Researcher: What chemical problem does this site on TrmJ, the tRNA (cytidine/uridine-2'-O-)-methyltransferase from Pseudorhodoferax, pose for a 74-residue minibinder?

The target sequence is: MRTRFVLIRTSHAGNVGAAARAMKVMGFDDLVLVAPRWPNVLRRQETIQRASGALDVLEKARIVETLDEALDGMDHLCATAMTPRDFGPPTRAPRPHFEALLAPGAARPGGVAFLFGSERFGMANEDVYRCHVAMSIPTNPSFGSLNLGAAIQVVAYEWRQALGGYAVESATAPHQSADARHLNGMLEHWREALVALDYLDPEAPKKLMPRLNQLFNRAQPSQEEIHILRGIAKAMLKTAERANR

The starting binder is: SDYVDFKTDADLPEGIAILLRVFARLYAAAGPETEEELDEEVAFYNELLAILYNAFGGIPRVRELLDEFRSQLR

In silico complex, binder last:
């Protein structure tokens, strides 16, 4: 299944660069510009700078004069528009629309095109009427102005998620308690330190070590925490050495 | 190595803060059923604090950490 992003009459080079980057981050590379304000927009310095590592998307991109030229091979057309029309396509949010489009048993399109209008005027009504859906990104009702590049990023993300998104790998292992040997070794280290500080008489032990054992068993320290606790015991031993000088 | 080596007195307060966070969590999660059980638990934490004050109370930052935890005890 093919995915295409179509920018119609885009007026700012920065948004073309941002579009390329947003697409590449989500694994898309089919960009078509329809009658952009600047015929050389793909070569402008701002476009290149804003695309960053997505220059390959810009190199593959096409500039065409008509929307028909941009839609060749596309059989599901998504407008980005807020305004419902009496005779226009139904208005849907991206996530529920993509879920329905890719539902088990649904006939999947061969090509999906996402159409974005100009920054100031949006999509022309005649272009919206040609689409199967008018997608509207849910936003804060008291401030719904969304930059074109940001809107493209939202749609690209939602579409990637519907297609089977990218995994997030944890860099940090889950917390794991140290085993009983490491806990007992730490407790013996503390016992030595407490003897050296004269808090524990090995010939007449009170209940200090059983109480510490109970406490640290309840704490279930990780191996990193055991290393810290042994470091404290070592510091106690150093204190005892200085005191005996 | 098998332990964190606190090479300077500046590094030790961070280790003590971690220990005291563990103590504070265990103290807050305790559910003594009687006043006697609560008194015994508080007495044990005060015994541990006395050891830490004696060993490290010469370090101003450690003393501040110990004072703060002690103020949380009943």
């Amino acid at each position: 299944m093919r995915t295409r992003f179509v920018l119609i009459r885009t007026s700012h080079a920065g948004n073309v660069g941002a579009a390329a980057r947003a697409m590449k981050v989500m694994g898309f590379d089919d960009l078509v510009l329809v009658a952009p304000r600047w015929p050389n927009v793909l070569r402008r310095q701002e476009t290149i700078q804003r695309a960053s590592g997505a220059l390959d998307v810009l190199e593959k991109a096409r500039i065409v004069e008509t929307l028909d030229e941009a839609l060749d091979g596309m059989d599901h057309l998504c407008a980005t528009a807020m305004t419902p029309r009496d005779f226009g396509p139904p208005t849907r949010a991206p996530r529920p629309h993509f879920e329905a489009l890719l539902a088990p048993g649904a006939a999947r399109p061969g090509g999906v095109a996402f159409l974005f209008g100009s920054e100031r005027f949006g999509m022309a009504n005649e272009d919206v009427y040609r689409c199967h859906v008018a997608m509207s990104i849910p936003t804060n009702p008291s401030f719904g102005s969304l930059n074109l590049g940001a809107a493209i990023q939202v749609v690209a993300y939602e579409w990637r998620q519907a297609l089977g998104g990218y995994a997030v790998e944890s860099a940090t292992a889950p917390h794991q308690s140290a085993d009983a040997r490491h806990l007992n070794g730490m407790l013996e280290h503390w016992r030595e330190a407490l003897v050296a500080l004269d808090y524990l008489d090995p010939e007449a032990p009170k209940k200090l070590m059983p109480r510490l054992n109970q406490l640290f068993n309840r704490a279930q320290p990780s191996q990193e925490e055991i290393h810290i606790l042994r470091g404290i015991a070592k510091a106690m031993l150093k204190t005892a050495e200085r005191a005996n000088r | 190595s098998d332990y964190v080596d606190f090479k300077t007195d500046a590094d030790l307060p961070e280790g003590i803060a971690i220990l005291l966070r563990v103590f504070a969590r265990l103290y807050a999660a305790a559910g003594p059923e009687t006043e006697e059980e609560l008194d015994e638990e508080v007495a044990f934490y005060n015994e541990l604090l006395a050891i830490l004050y004696n060993a490290f109370g010469g370090i101003p930052r450690v003393r501040e950490l110990l004072d703060e935890f002690r103020s949380q005890l009943r």

Modeller: The site is mostly helical and mixes nonpolar side chains with arginines, lysines and a glutamate. A binder has to cover greasy surface while leaving charged groups access to water or a partner. Nothing here is measured: both the structures and the effects on binding are a model's predictions. Residues numbered up to 74 are the binder's, and those above 180 are the target's.

Researcher: What does V4Y do in the binder's opening loop?

Modeller: It is predicted to impair binding. Valine rests against the target's H227 and I228. Tyrosine keeps the backbone hydrogen bond to H227 but stops packing against that residue, which may explain the loss despite new contacts from Y3 to H189 and D5 to K234. The starting design remains the current lead.

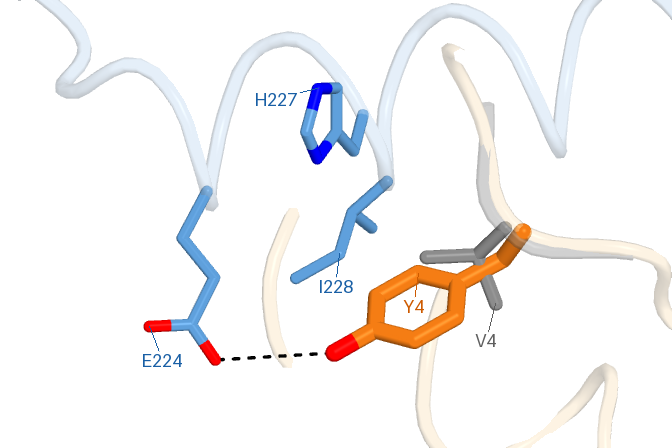
V4Y beside E224, H227 and I228, with the old side chain gray, the new one orange and target residues blue. These views use one predicted model apiece and draw its polar contacts as dashes; a bond that most other predictions lack is treated as absent in the text.

Researcher: And I18T, in the first helix?

Modeller: Predicted affinity is higher, so T18 enters the current lead. Both side chains lie against the target's I228, so the contacts offer no clear reason. Possibly a smaller, more polar residue suits a spot near the charged E225.

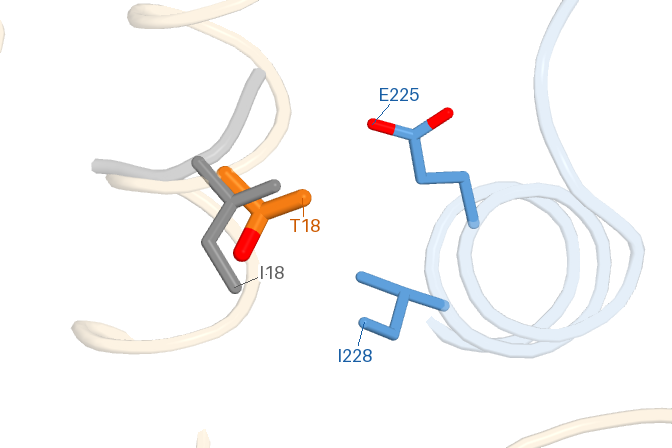
I18T with the target's E225 and I228.

Researcher: How does P13S fare in the same helix?

Modeller: It is predicted to improve binding and is carried forward. Neither residue has a lasting contact with the target. Serine frees the backbone from proline's ring, so an indirect effect on the helix is plausible.

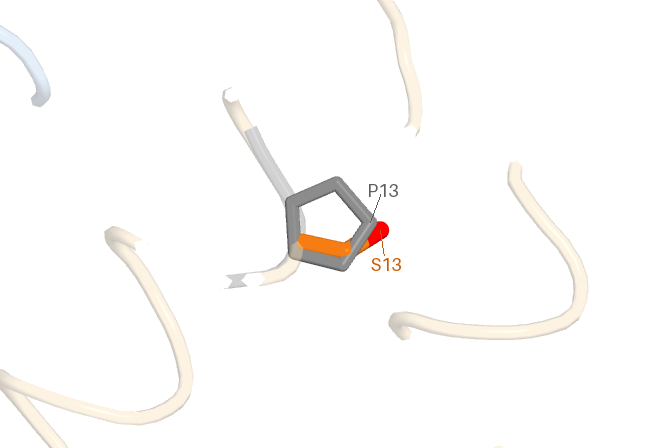
P13S, with no target residue close enough to draw.

Researcher: What about F56L, in the second helix?

Modeller: Predicted affinity is about the same, and F56 stays. Leucine still meets the target's A235 and M236 but no longer reaches I232. New packing from the binder's L12 and A55 may compensate.

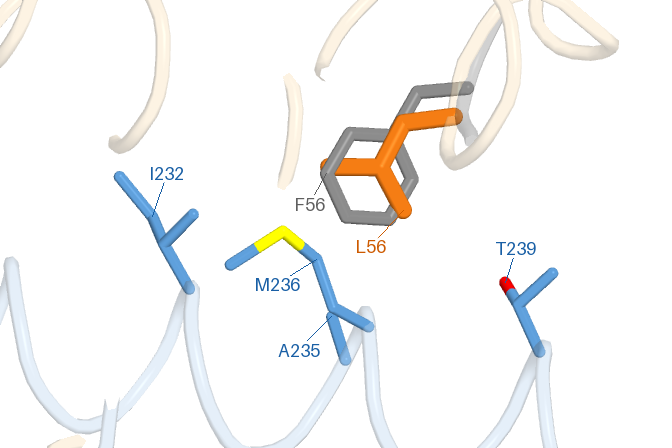
F56L with the target's I232, A235, M236 and T239.

Researcher: What happens with F44Y, also in that helix?

Modeller: Predicted affinity is far lower, so F44 is retained. Phenylalanine nestles among the target's L208, R211, L212 and L215. Tyrosine hydrogen-bonds to the backbone of R211 and L212 but gives up packing against L208 and L212, while the binder's R25 loses its hydrogen bond to A219. The new bonds probably cannot repay the cost of fitting a hydroxyl into this largely nonpolar space.

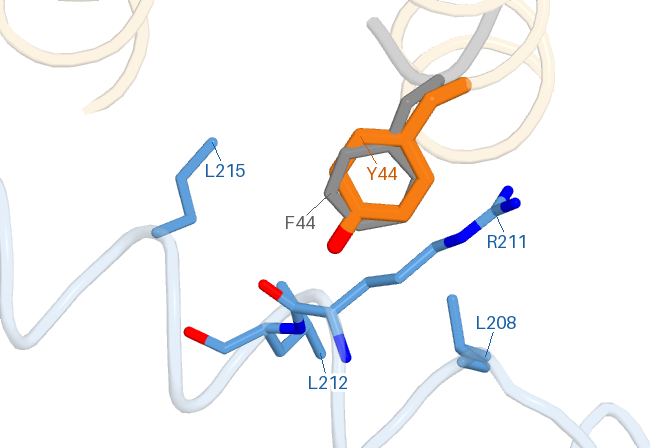
F44Y with the target's L208, R211, L212 and L215.

Researcher: How does the trial of L19A, in the first helix, turn out?

Modeller: The change is predicted to impair binding and is dropped. Leucine reaches the target's W190, F216, L229 and I232, whereas alanine only grazes L229 and I232. That likely leaves a hydrophobic hollow unfilled, and a new contact between V22 and E225 does not make up for it.

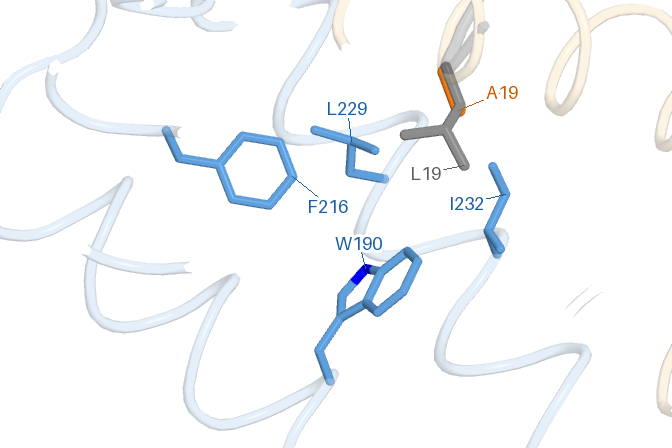
L19A with the target's W190, F216, L229 and I232.

Researcher: And F23M, a turn further along?

Modeller: Predicted affinity hardly moves, so F23 stays. The ring lies against the target's L215 and F216, while methionine finds no consistent partner, and the salt bridge from R25 to E225 also disappears. The contacts do not explain why these losses are tolerated.

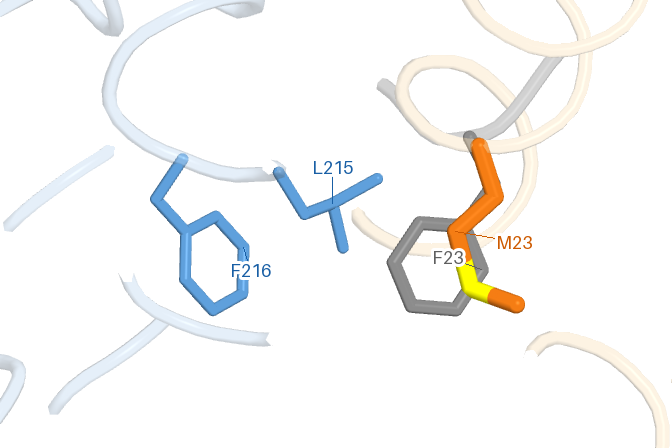
F23M with the target's L215 and F216.

Researcher: What does L26S do on that helix?

Modeller: It is predicted to improve binding and joins T18 and S13 in the current lead. Leucine leans on the target's L215, R218 and A219. Serine still touches L215 and forms hydrogen bonds to its backbone and to R218, while the binder's V22 settles against F216. Either the polar bonds or the reduced bulk could be responsible.

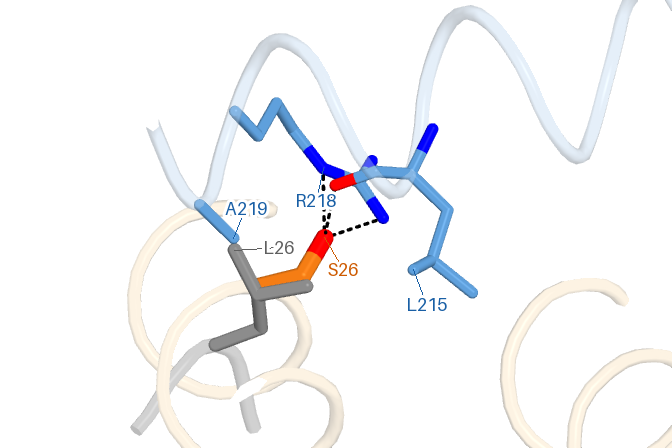
L26S with the target's L215, R218 and A219.

Researcher: Back in the opening loop, what about D2Q?

Modeller: Predicted binding is essentially unchanged, and D2 remains. Aspartate and glutamine both merely brush the target's H227 and R230, which suggests that the negative charge contributes little here.

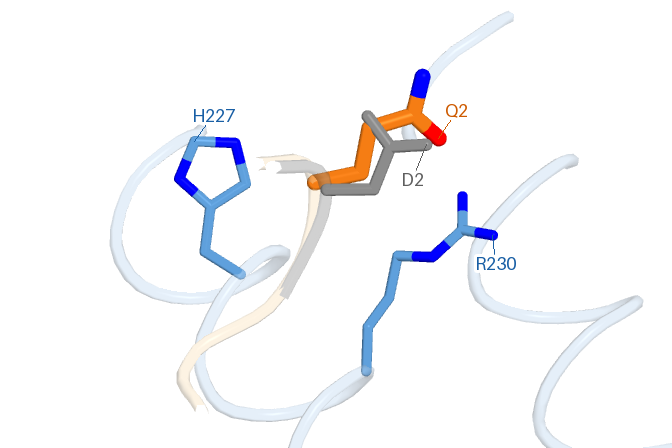
D2Q with the target's H227 and R230.

Researcher: And D2N?

Modeller: Predicted affinity is level with the current lead, so the change is not kept. Asparagine, neutral and close to aspartate in size, sits more firmly against the target's R230, to no evident benefit.

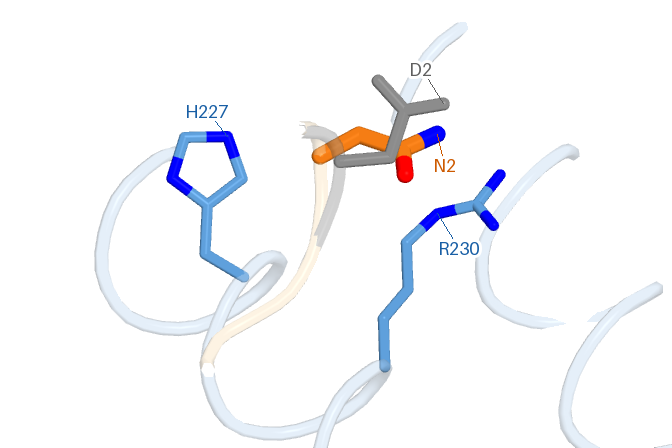
D2N with the target's H227 and R230.

Researcher: How about D2S?

Modeller: It too leaves predicted affinity about where it was, and D2 stays. Serine only skims H227 and R230, as aspartate does. Together these variants suggest a peripheral position that is fairly indifferent to length or loss of charge.

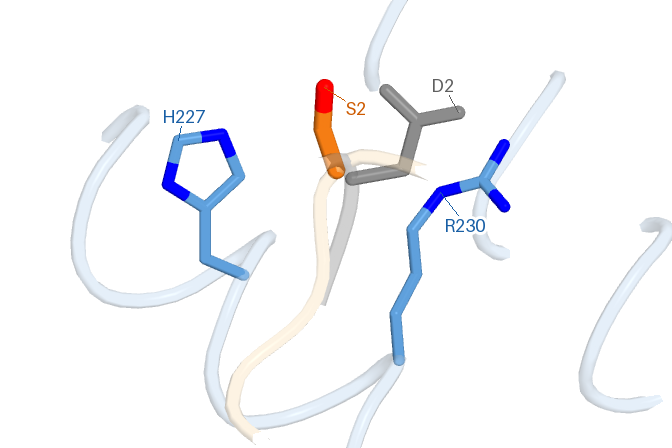
D2S with the target's H227 and R230.

Researcher: What comes of L12F, in the first helix?

Modeller: No real shift in binding is predicted, so L12 is retained. Leucine scarcely reaches the target's A235, while phenylalanine presses against both I232 and A235. The salt bridge from the binder's D5 to K238 is lost, however, perhaps cancelling the added packing.

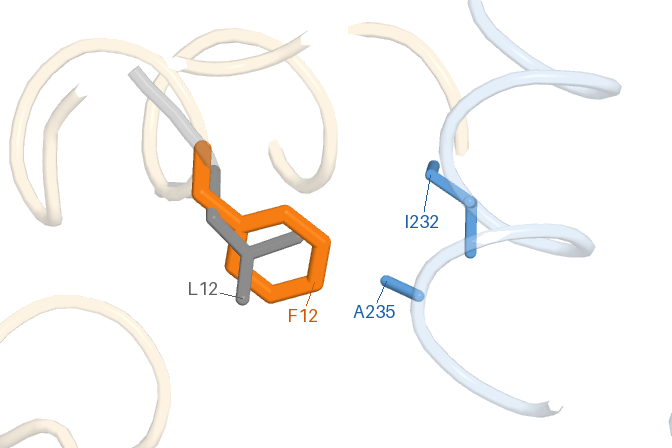
L12F with the target's I232 and A235.

Researcher: And I16D, one turn along?

Modeller: It is predicted to impair binding severely and is discarded. Isoleucine covers the target's I232, which aspartate hardly touches. The opening loop suffers too: Y3 loses G231 and K234, and V4 loses its backbone hydrogen bond to H227, although R25 and A29 gain contacts elsewhere. A charge facing nonpolar surface is costly to strip of water, and may shift the binder's seating.

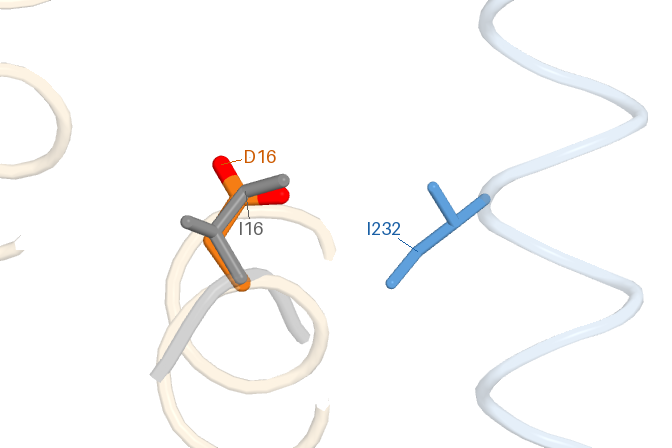
I16D with the target's I232.

Researcher: What does V4E do in the loop?

Modeller: Predicted affinity is similar, and V4 stays. Glutamate preserves valine's backbone hydrogen bond and its packing against the target's H227 and I228, and adds further hydrogen bonding to H227. Those bonds may do little more than replace ones to water.

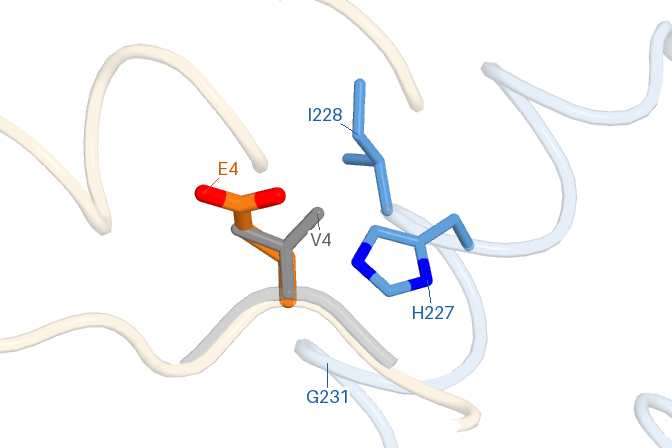
V4E with the target's H227, I228 and G231.

Researcher: How does S26A compare with the current lead?

Modeller: The two are about equal in predicted affinity, so S26 remains. Alanine rests on the target's L215 and A219 without serine's hydrogen bonds. Small size therefore looks the likelier reason serine outranks leucine, though a new salt bridge from D2 to R230 and packing of R25 against A219 could be compensating.

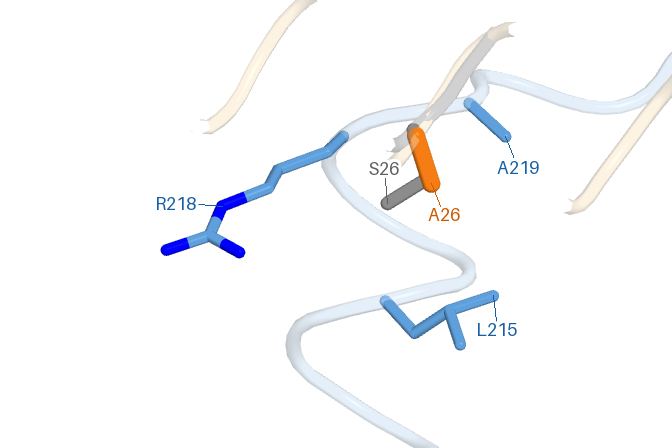
S26A with the target's L215, R218 and A219.

Researcher: What about V4H?

Modeller: Binding is predicted to hold steady, and the change is not adopted. Like valine and glutamate, histidine keeps the backbone bond and lies against both H227 and I228. A ring is thus tolerated, which fits the idea that tyrosine's trouble is its lost packing with H227.

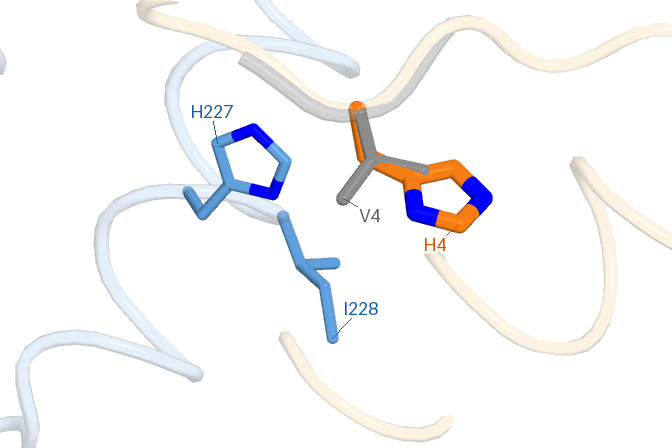
V4H with the target's H227 and I228.

Researcher: And A30W, late in the first helix?

Modeller: It makes little difference to predicted affinity, so A30 stays. Alanine just reaches the target's R218, whereas tryptophan lies against it. Covering a flexible, charged side chain at the interface's edge may be worth little.

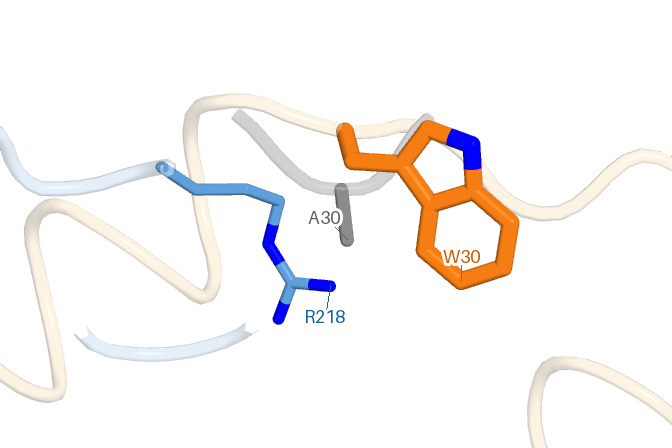
A30W with the target's R218.

Researcher: What does E68R do in the third helix?

Modeller: Predicted binding is much the same, and E68 is kept. Neither residue engages the target consistently, which probably explains why reversing the charge is tolerated. The binder's R25 gains contact with A219, without apparent effect.

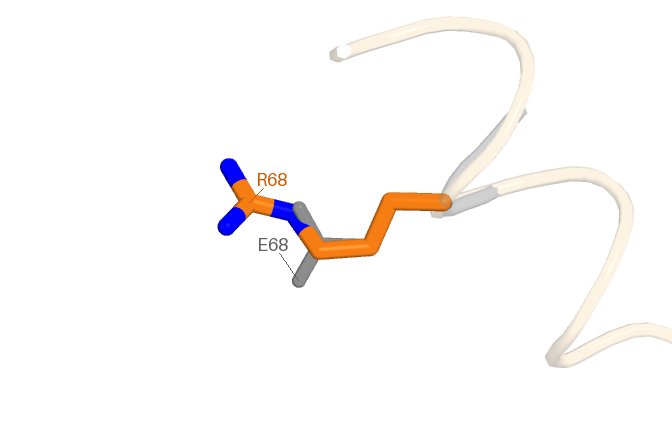
E68R, with no target residue close enough to draw.

Researcher: Which design ranks highest overall?

Modeller: The one carrying P13S+I18T+L26S, whose predicted affinity is far higher than the starting design's and whose interface is modelled with confidence.

Its sequence is: SDYVDFKTDADLSEGIATLLRVFARSYAAAGPETEEELDEEVAFYNELLAILYNAFGGIPRVRELLDEFRSQLR

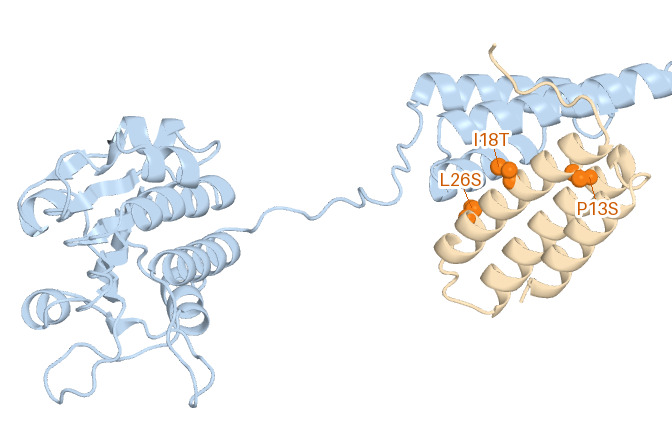
The whole final complex, with the target pale blue, the binder pale orange and the side chains changed by P13S+I18T+L26S as orange spheres.

Researcher: So what does this target want from a binder?

Modeller: The predictions favor a nonpolar core: phenylalanine at 44 among the target's L208, L212 and L215, leucine at 19 reaching W190, F216, L229 and I232, and isoleucine at 16 over I232. They argue against adding a hydroxyl at 44, trimming 19 to alanine or placing an acid at 16. The binder's Y45, L48 and I51 extend this surface but are untested, while 23 tolerates methionine and 56 leucine.

Around that core, they favor a small residue at 26, either serine or alanine, along with threonine at 18 and serine over proline at 13. Position 4 does best when it keeps both its backbone bond and its packing with the target's H227, as valine, glutamate and histidine do and tyrosine does not. Modelled salt bridges join the binder's D5, R25 and E41 to the target's K238, E225 and R218, respectively. Extra bulk at 12 or 30 and the charge changes at 2 and 68 bring no predicted gain, so an added contact alone is no reason to expect tighter binding.